Biochemist: The target is the delta subunit of ATP synthase from the Microgenomates group, or possibly one domain of it. The binder is a 76-residue minibinder.

Target sequence: MSVQSEDKVESIVVKIISSLNDQERILLLPRIIRKLQRYLEMYGNQGEIISAIPLEKEFIEKIEQSLEERLKEKVILNNKIDKKIIGGFIIKFRDIIIDQSLKRQLTEIKQKAYET

Starting binder: MSEEEKLKQIVKLLSKLSVDDIAKILNGMKDPMLAFFLMQMLIQYFEERGRKEEAEKMYEEFKKFQRKYGDKIILQ

Here is the predicted structure of the unmutated complex.
């Protein structure tokens, strides 16, 4: 990112903040941030794959290709490490969450026994 | 005992074997997703206990497993 791009980013952020009074900053700013995140998720081609241990690039690429075929859009997944999931992985891309973690698998087994 | 606790006991028992023997057992499992979980748990188990050489060997086996069984693990 160039120095000029960072200056533009900062200028836009200042404009957003300065358009709000103190009460609006407390009440509306969290909502504004959530809405901007939704736009980023809708127009961005980057998401996350969360795992306890780093995953191989080729493995992630196969997941990206599978999602690209289903969504007809470019998909780039950045591997984030979170040891709290213990095993497996979680994919977050736009408004999509695919949970292939150990915790989710065990919970789904219990719930499927009731839903049949 | 919870299913998570059962898996932790399995990891503790497997940790007493050589990494080569662990890899043979996990590659022979009918459920590649379960083997995928166990390999991640074993790497963390070795790391937490300062068993660096075993953690590194287990990570190399995890990389091989991903290449061999990746298609079976990927999204349905």
């Amino acid at each position: 990112m160039s120095v000029q791009s960072e200056d533009k980013v900062e200028s836009i952020v200042v404009k957003i903040i300065s358009s709000l009074n103190d009460q609006e900053r407390i009440l509306l700013l969290p909502r504004i941030i959530r809405k901007l995140q939704r736009y980023l998720e809708m127009y961005g081609n980057q998401g996350e794959i969360i795992s306890a241990i780093p995953l191989e690039k080729e493995f992630i690429e196969k997941i990206e290709q599978s999602l690209e075929e289903r969504l007809k859009e470019k998909v780039i997944l950045n591997n984030k490490i979170d040891k709290k999931i213990i095993g497996g992985f979680i994919i977050k891309f736009r408004d999509i969450i695919i949970d292939q973690s150990l915790k989710r698998q065990l919970t789904e087994i219990k719930q499927k026994a009731y839903e049949t | 005992m919870s299913e998570e606790e059962k898996l932790k006991q399995i990891v503790k028992l497997l940790s007493k074997l050589s990494v080569d023997d662990i890899a043979k057992i996990l590659n022979g499992m009918k459920d590649p997703m379960l083997a995928f979980f166990l390999m991640q748990m074993l790497i963390q188990y070795f790391e937490e206990r300062g068993r660096k050489e075993e953690a590194e060997k287990m990570y190399e086996e995890f990389k091989k497993f991903q290449r061999k069984y990746g298609d079976k693990i990927i999204l349905q």

What does the site look like?

Structural biologist: On the target, one loop presents I53, P54 and L55, and another I86, G87 and G88, leading into a strand at F89. Target helices contribute F59, K62 and I63, as well as L102, Q105 and L106. The binder approaches with helices 1, 3 and 4. Every structure and outcome here is computed, and nothing is measured.

Biochemist: Each variant edits the best binder so far, which I'll call the parent. Would F to I at position 62, with I to D at position 74, likely compromise its hold?

Structural biologist: Yes, the predicted hold weakens. On binder helix 4, F62 covers target I53 and L55, whereas isoleucine reaches only I53. Binder I74 lies against target K62 and I63, and aspartate trades that packing for a backbone hydrogen bond to target Q100. Either loss of nonpolar contact could be responsible.

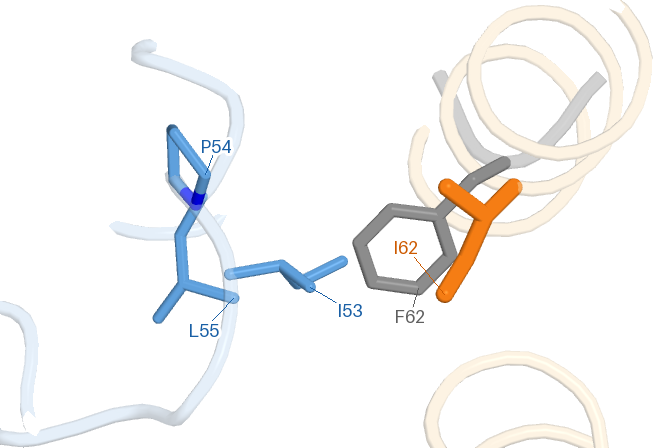
F to I at binder position 62 beside target I53, P54 and L55, with the old side chain gray, the new one orange and target residues blue. Only one of the repeated predictions is pictured each time, with dashes for its possible hydrogen bonds; the text goes by what most predictions agree on, which may be fewer bonds.

Biochemist: Does E to S at position 4, with I to L at position 73, hurt or help?

Structural biologist: It hurts predicted binding. Serine on helix 1 gives up glutamate's contact with target I86 and only grazes target L106. Binder I73 touches both target F59 and F89, while leucine keeps just F59, perhaps because it branches differently.

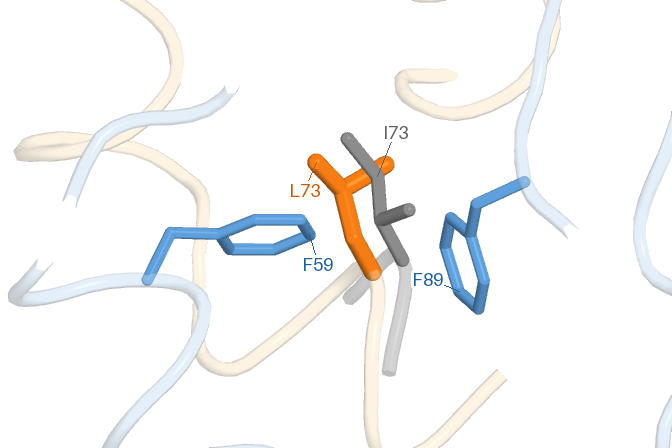
I to L at binder position 73, with target F59 and F89.

Biochemist: Take F to Y at position 37, M to Y at position 41, Q to D at position 44 and I to L at position 73. Stronger than the parent, or weaker?

Structural biologist: Much weaker, by prediction. No reliable pose emerges, so the new contacts are unknown. In the parent, helix 3 lays F37 over target G87, G88 and L102, and M41 on target I86, while Q44 hydrogen-bonds to that isoleucine's backbone. Added bulk and charge may disrupt this close fit.

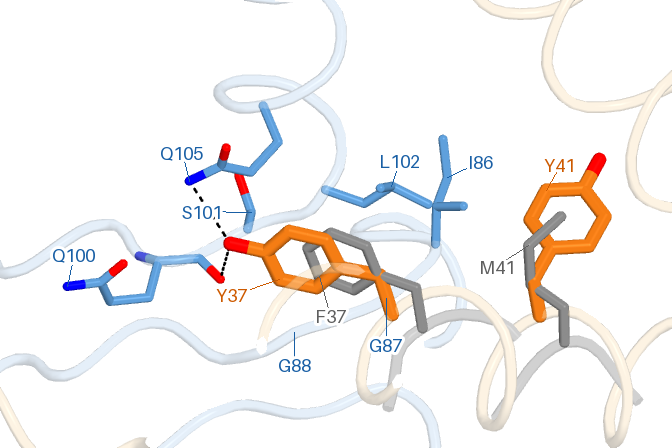
F to Y at binder position 37 and M to Y at position 41, with target I86, G87, G88 and L102 among the surrounding residues.

Biochemist: Is F to I at position 37, with K to N at position 63, worth pursuing?

Structural biologist: Yes, it is predicted to bind better and becomes the parent. Isoleucine touches less than phenylalanine did but keeps target G87 and L102. Asparagine, like lysine, rests against target E56. Elsewhere, binder M33 reaches target F89, and binder Y59 hydrogen-bonds to the backbone of target P54. A smaller residue at 37 may let the binder settle, though neither edit is tested alone.

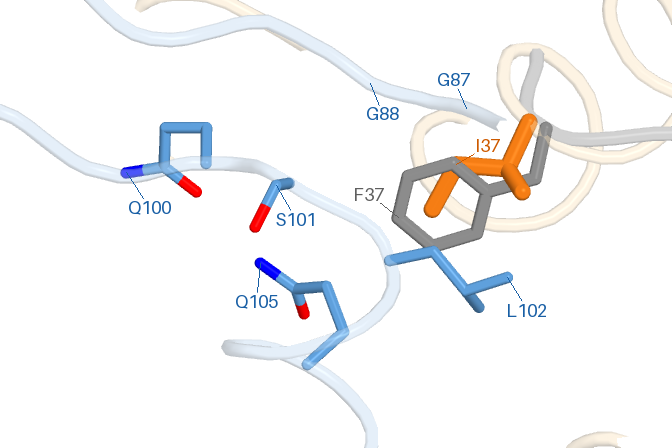
F to I at binder position 37, near target G87, G88, L102 and Q105.

Biochemist: Should I expect E to D at position 3, with P to A at position 32, to leave binding intact or change it?

Structural biologist: Expect it to stay intact, so the parent stands. Aspartate meets target L106 as glutamate does, and neither residue at binder position 32 touches the target consistently.

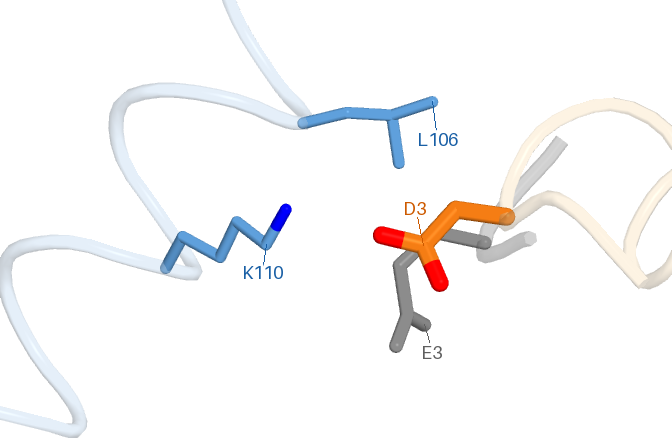
E to D at binder position 3, with target L106 and K110.

Biochemist: Say we engineer E to P at position 3, F to Y at position 62, D to P at position 71 and I to V at position 74. Gain, loss or no real change?

Structural biologist: A predicted loss. Proline at 3 leaves target L106, and proline at 71 forfeits a salt bridge to target K62. Both may also strain their helices. Tyrosine hydrogen-bonds to the backbone of target I53 and P54 but loses L55. Valine keeps target I63, without isoleucine's reach to F59 and K62.

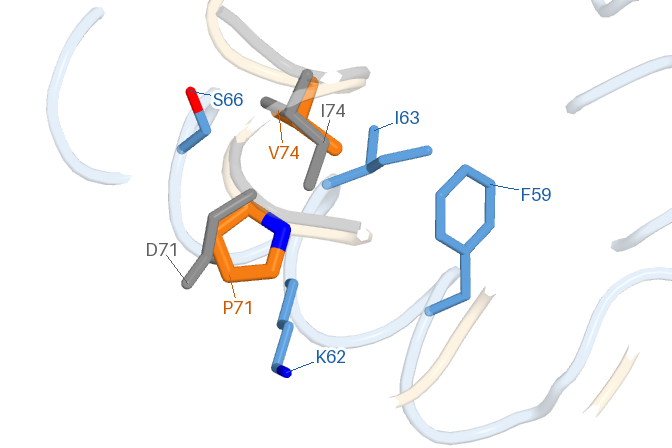
I to V at binder position 74 and D to P at position 71, with target F59, K62, I63 and S66.

Biochemist: Would E to I at position 4, with Y to F at position 59, loosen the hold?

Structural biologist: Unlikely; the modelled hold tightens, and both edits carry forward. Isoleucine packs against target L106, which glutamate only brushes. Binder F59 stays on target I53 and P54, giving up tyrosine's hydrogen bond. Both edits match nonpolar side chains to nonpolar surfaces, which plausibly explains the gain.

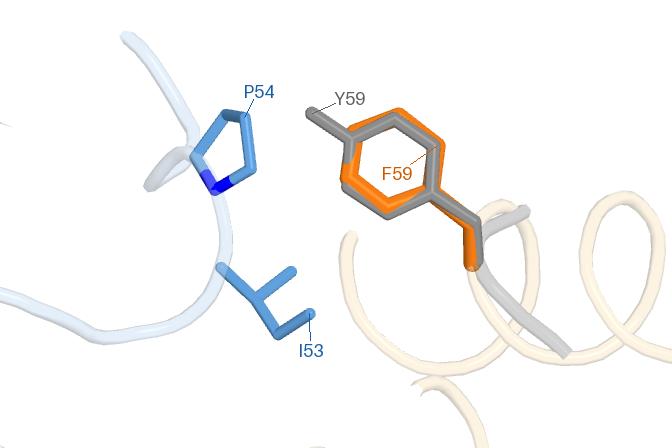
Y to F at binder position 59, with target I53 and P54.

Biochemist: Does M to Q at position 33, with I to E at position 74, help or hurt?

Structural biologist: It hurts, by prediction. Methionine on helix 3 spans target F89, Q100 and Q105, while glutamine loses F89 and hardly meets the others. Glutamate at 74, like aspartate earlier, exchanges hydrophobic packing for a backbone hydrogen bond to target Q100. Polar groups seem poor substitutes here.

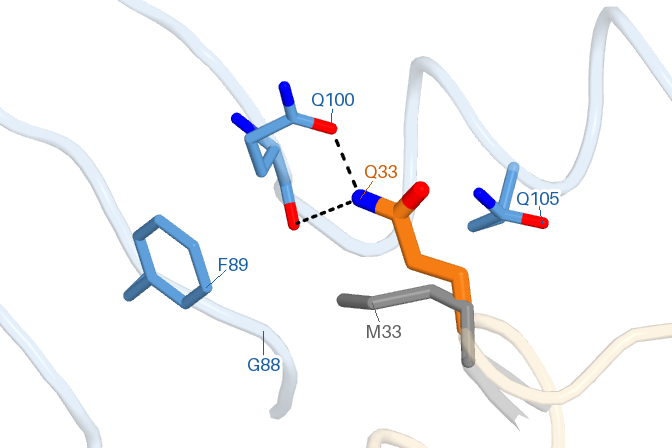
M to Q at binder position 33, with target G88, F89, Q100 and Q105.

Biochemist: Which describes M to F at position 33, with Q to N at position 40: a stronger binder or a weaker one?

Structural biologist: A far weaker one in the predictions. Phenylalanine loses target F89. Asparagine preserves glutamine's packing on target I53 and G87 and its hydrogen bond to the G88 backbone. The contacts don't explain so large a drop.

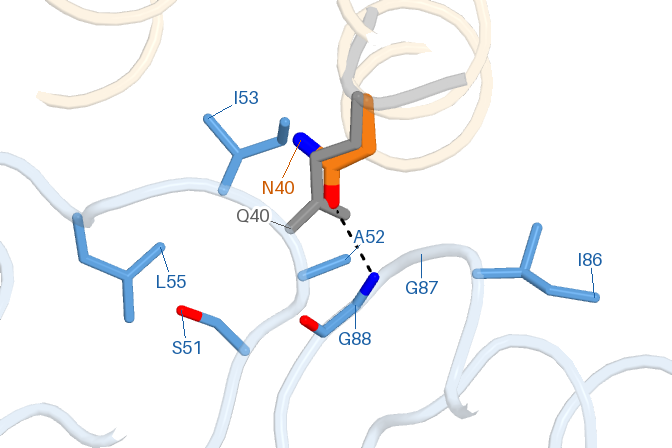
Q to N at binder position 40, with target I53, G87, G88 and their neighbours.

Biochemist: Is it worth pursuing I to E at position 4, E to D at position 5, G to A at position 70 and L to N at position 75?

Structural biologist: Not for binding, which is predicted to stay about the same. Position 4 loosens its contact with target L106, while alanine on helix 4 gains packing on target F59, so the two may offset. Binder positions 5 and 75 make no lasting contact before or after.

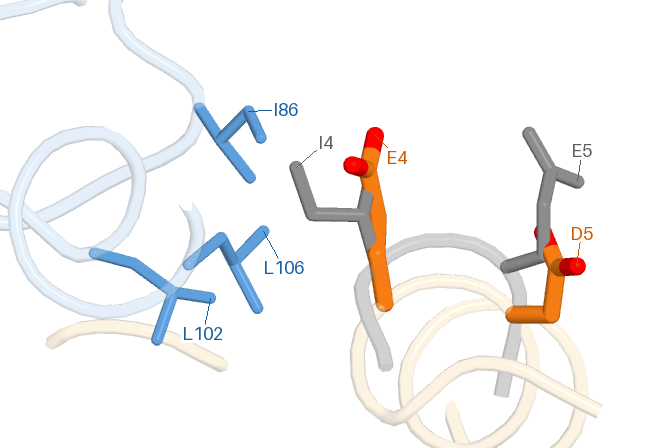
I to E at binder position 4 and E to D at position 5, with target I86, L102 and L106.

Biochemist: Would F to Y at position 36, with Q to R at position 76, leave binding intact?

Structural biologist: No, predicted binding changes greatly for the worse. Binder F36, on helix 3, sits against target F59, G88 and F89, and tyrosine here loses G88. The terminal arginine adds a backbone hydrogen bond to target Q100. A hydroxyl may be costly in that nonpolar spot, but the pair isn't separated.

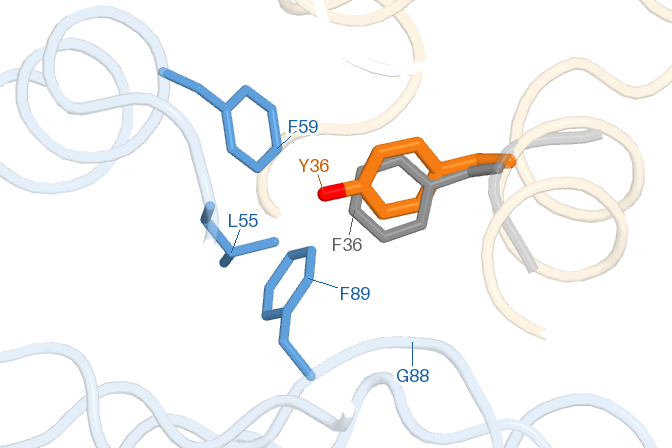
F to Y at binder position 36, with target L55, F59, G88 and F89.

Biochemist: Say we make F to V at position 36, D to E at position 71, I to F at position 73 and I to V at position 74. Gain, loss or neither?

Structural biologist: A large predicted loss. Glutamate keeps the salt bridge to target K62, but neither valine stays in contact with the target, and phenylalanine at 73 touches only F89. Target F59 thus loses its partners at all the edited hydrophobic positions, a likely cause.

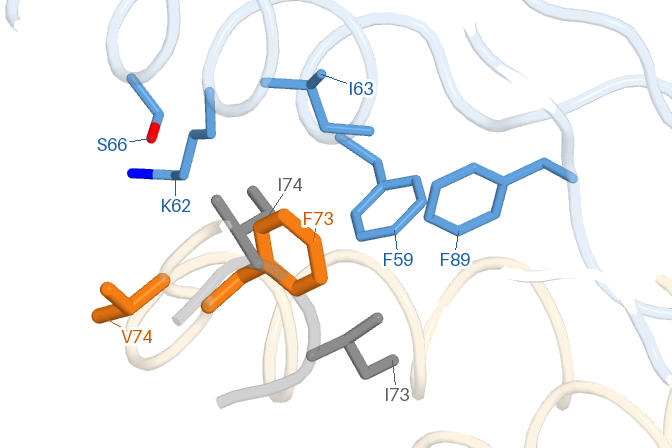
I to V at binder position 74 and I to F at position 73, with target F59, K62, I63, S66 and F89.

Biochemist: Would E to D at position 54, with G to A at position 70, compromise the hold?

Structural biologist: Unlikely; the computed hold stays about the same, and we keep the parent. Binder position 54 is away from the interface. Alanine's methyl meets target F59, which glycine only skims, but that apparently adds little.

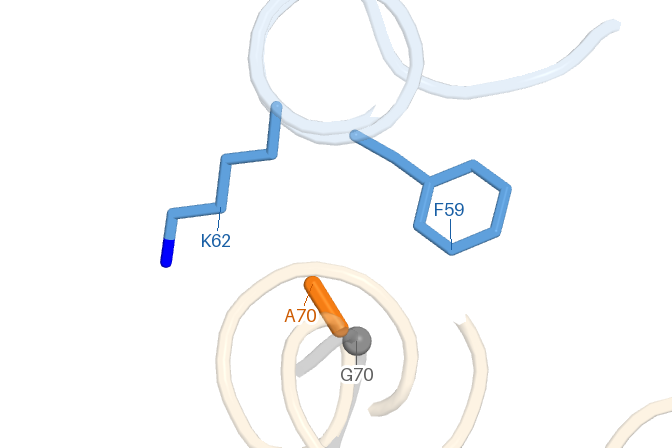
G to A at binder position 70, with target F59 and K62.

Biochemist: Does F to S at position 36, with Q to Y at position 40, hurt or help?

Structural biologist: It hurts predicted binding badly, leaving no dependable pose. Serine removes the ring that meets target F59 and F89. Tyrosine replaces the amide that hydrogen-bonds to the target G88 backbone, and may be too bulky there.

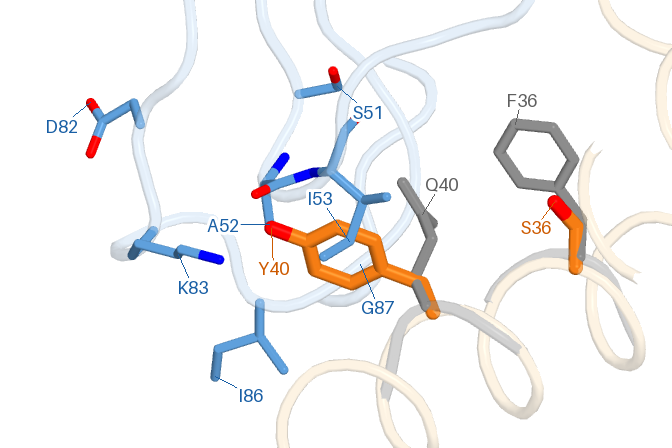
Q to Y at binder position 40 and F to S at position 36, laid onto the parent's pose, near target I53, I86 and G87.

Biochemist: Take E to D at position 3, L to M at position 34, G to A at position 70 and L to N at position 75. Stronger or weaker?

Structural biologist: Stronger, by prediction, and all four pass into the new parent. Aspartate keeps target L106 and now forms a salt bridge with target K110. Methionine brushes target Q105 and I109, where leucine has no regular contact. Alanine meets target F59, and position 75 stays free. The edits at 3, 70 and 75 each appear in earlier neutral variants, so the gain could come from methionine or from the combination.

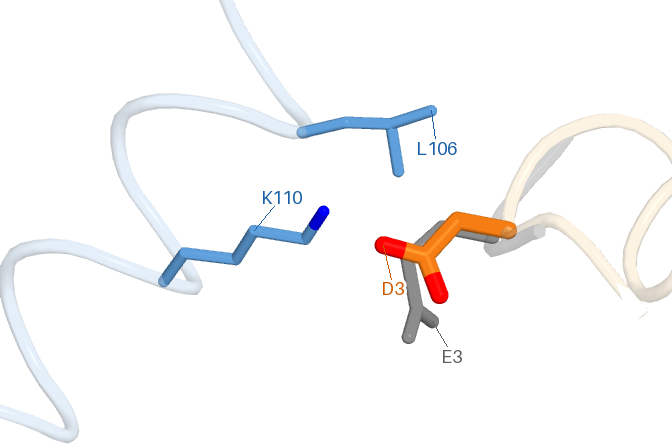
E to D at binder position 3, with target L106 and K110.

Biochemist: Is I to N at position 37, with F to M at position 62, worth pursuing?

Structural biologist: No, it is expected to bind worse. Asparagine hydrogen-bonds to target Q105 and the G88 backbone, but no longer packs over G87 and G88. Methionine loses target L55. The new bonds may not repay the cost of shedding water and losing packing.

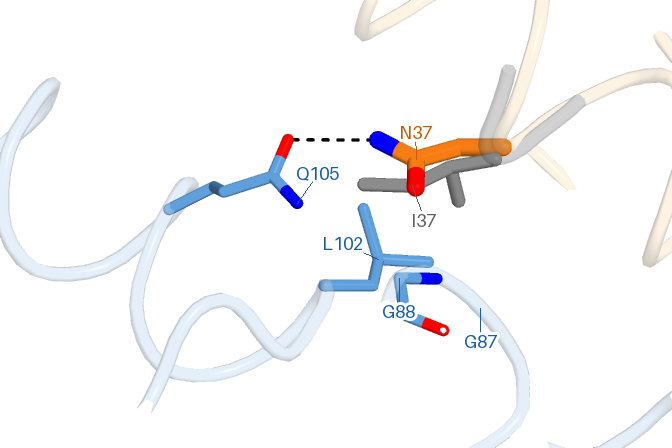
I to N at binder position 37, with target G87, G88, L102 and Q105.

Biochemist: Should L to M at position 7, with K to A at position 64, leave binding intact or change it?

Structural biologist: It should stay intact in the model, so the parent remains. Methionine on helix 1 covers target L102 and L106 just as leucine does, and binder position 64 has no persistent contact either way.

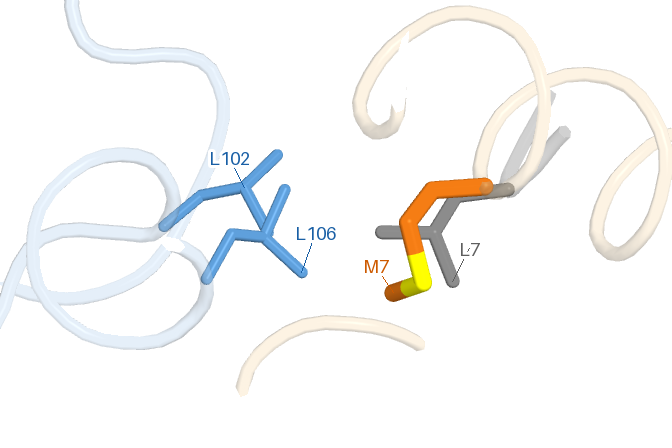
L to M at binder position 7, with target L102 and L106.

Biochemist: Say we introduce D to N at position 3, F to Y at position 36, I to S at position 37 and R to E at position 67. Gain, loss or no real change?

Structural biologist: A large predicted loss. Asparagine drops the salt bridge to target K110. At 67, a salt bridge to target E56 gives way to like charges near E56 and E58. Serine hydrogen-bonds to target G88 and Q105 but packs less. Tyrosine keeps phenylalanine's contacts, G88 included, so any penalty from it may reflect its polarity.

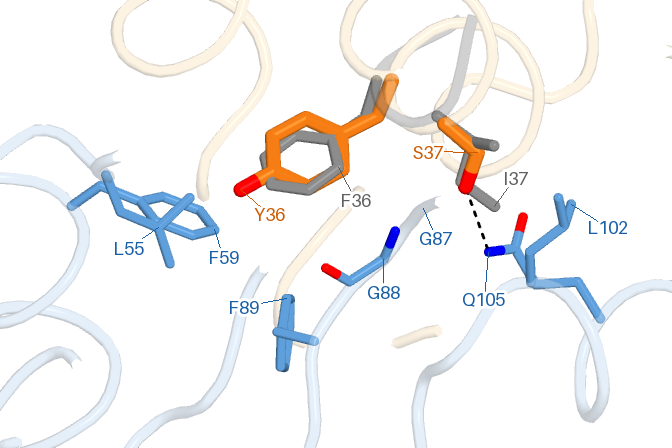
I to S at binder position 37 and F to Y at position 36, near target F59, G88, F89, L102 and Q105.

Biochemist: Which design comes out best overall?

Structural biologist: The current parent, predicted to bind far better than the start, with a confidently modelled interface. It carries D3, I4, M34, I37, F59, N63, A70 and N75.

Final binder: MSDIEKLKQIVKLLSKLSVDDIAKILNGMKDPMMAFILMQMLIQYFEERGRKEEAEKMFEEFNKFQRKYADKIINQ

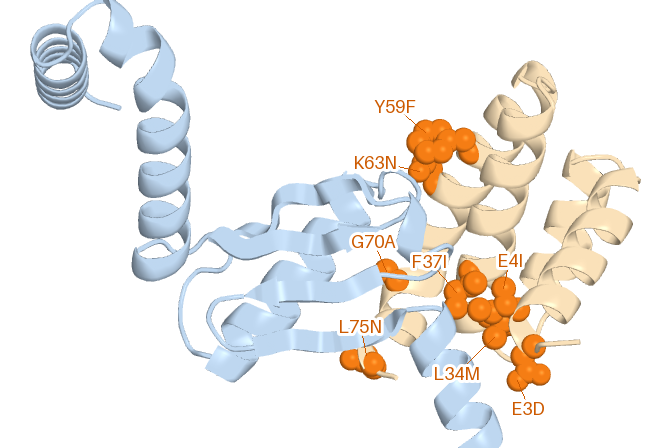
The whole final complex, with the target pale blue, the binder pale orange and side chains that differ from the start as orange spheres.

Biochemist: So what does this target want from a binder?

Structural biologist: The predictions favor close hydrophobic packing, though the edits come in groups and individual roles are inferred. Around target F59 and F89, keep binder F36, I73 and I74, with flexible M33 alongside. Every variant that changes position 36 fares far worse. On target I53, P54 and L55, they favor phenylalanines at binder positions 59 and 62. Target L102 suits isoleucine at 37 and either leucine or methionine at 7.

The best model also has binder Q40 and Q44 hydrogen-bonding to the backbone of target G88 and I86. Around the edge, binder D3, E47, R67 and D71 pair with target K110, K83, E56 and K62, respectively.

The predictions argue against shrinking the hydrophobic anchors, trading their packing for hydrogen bonds, crowding the target's glycine loop, putting prolines in the contacting helices, or placing an acid beside target E56 and E58.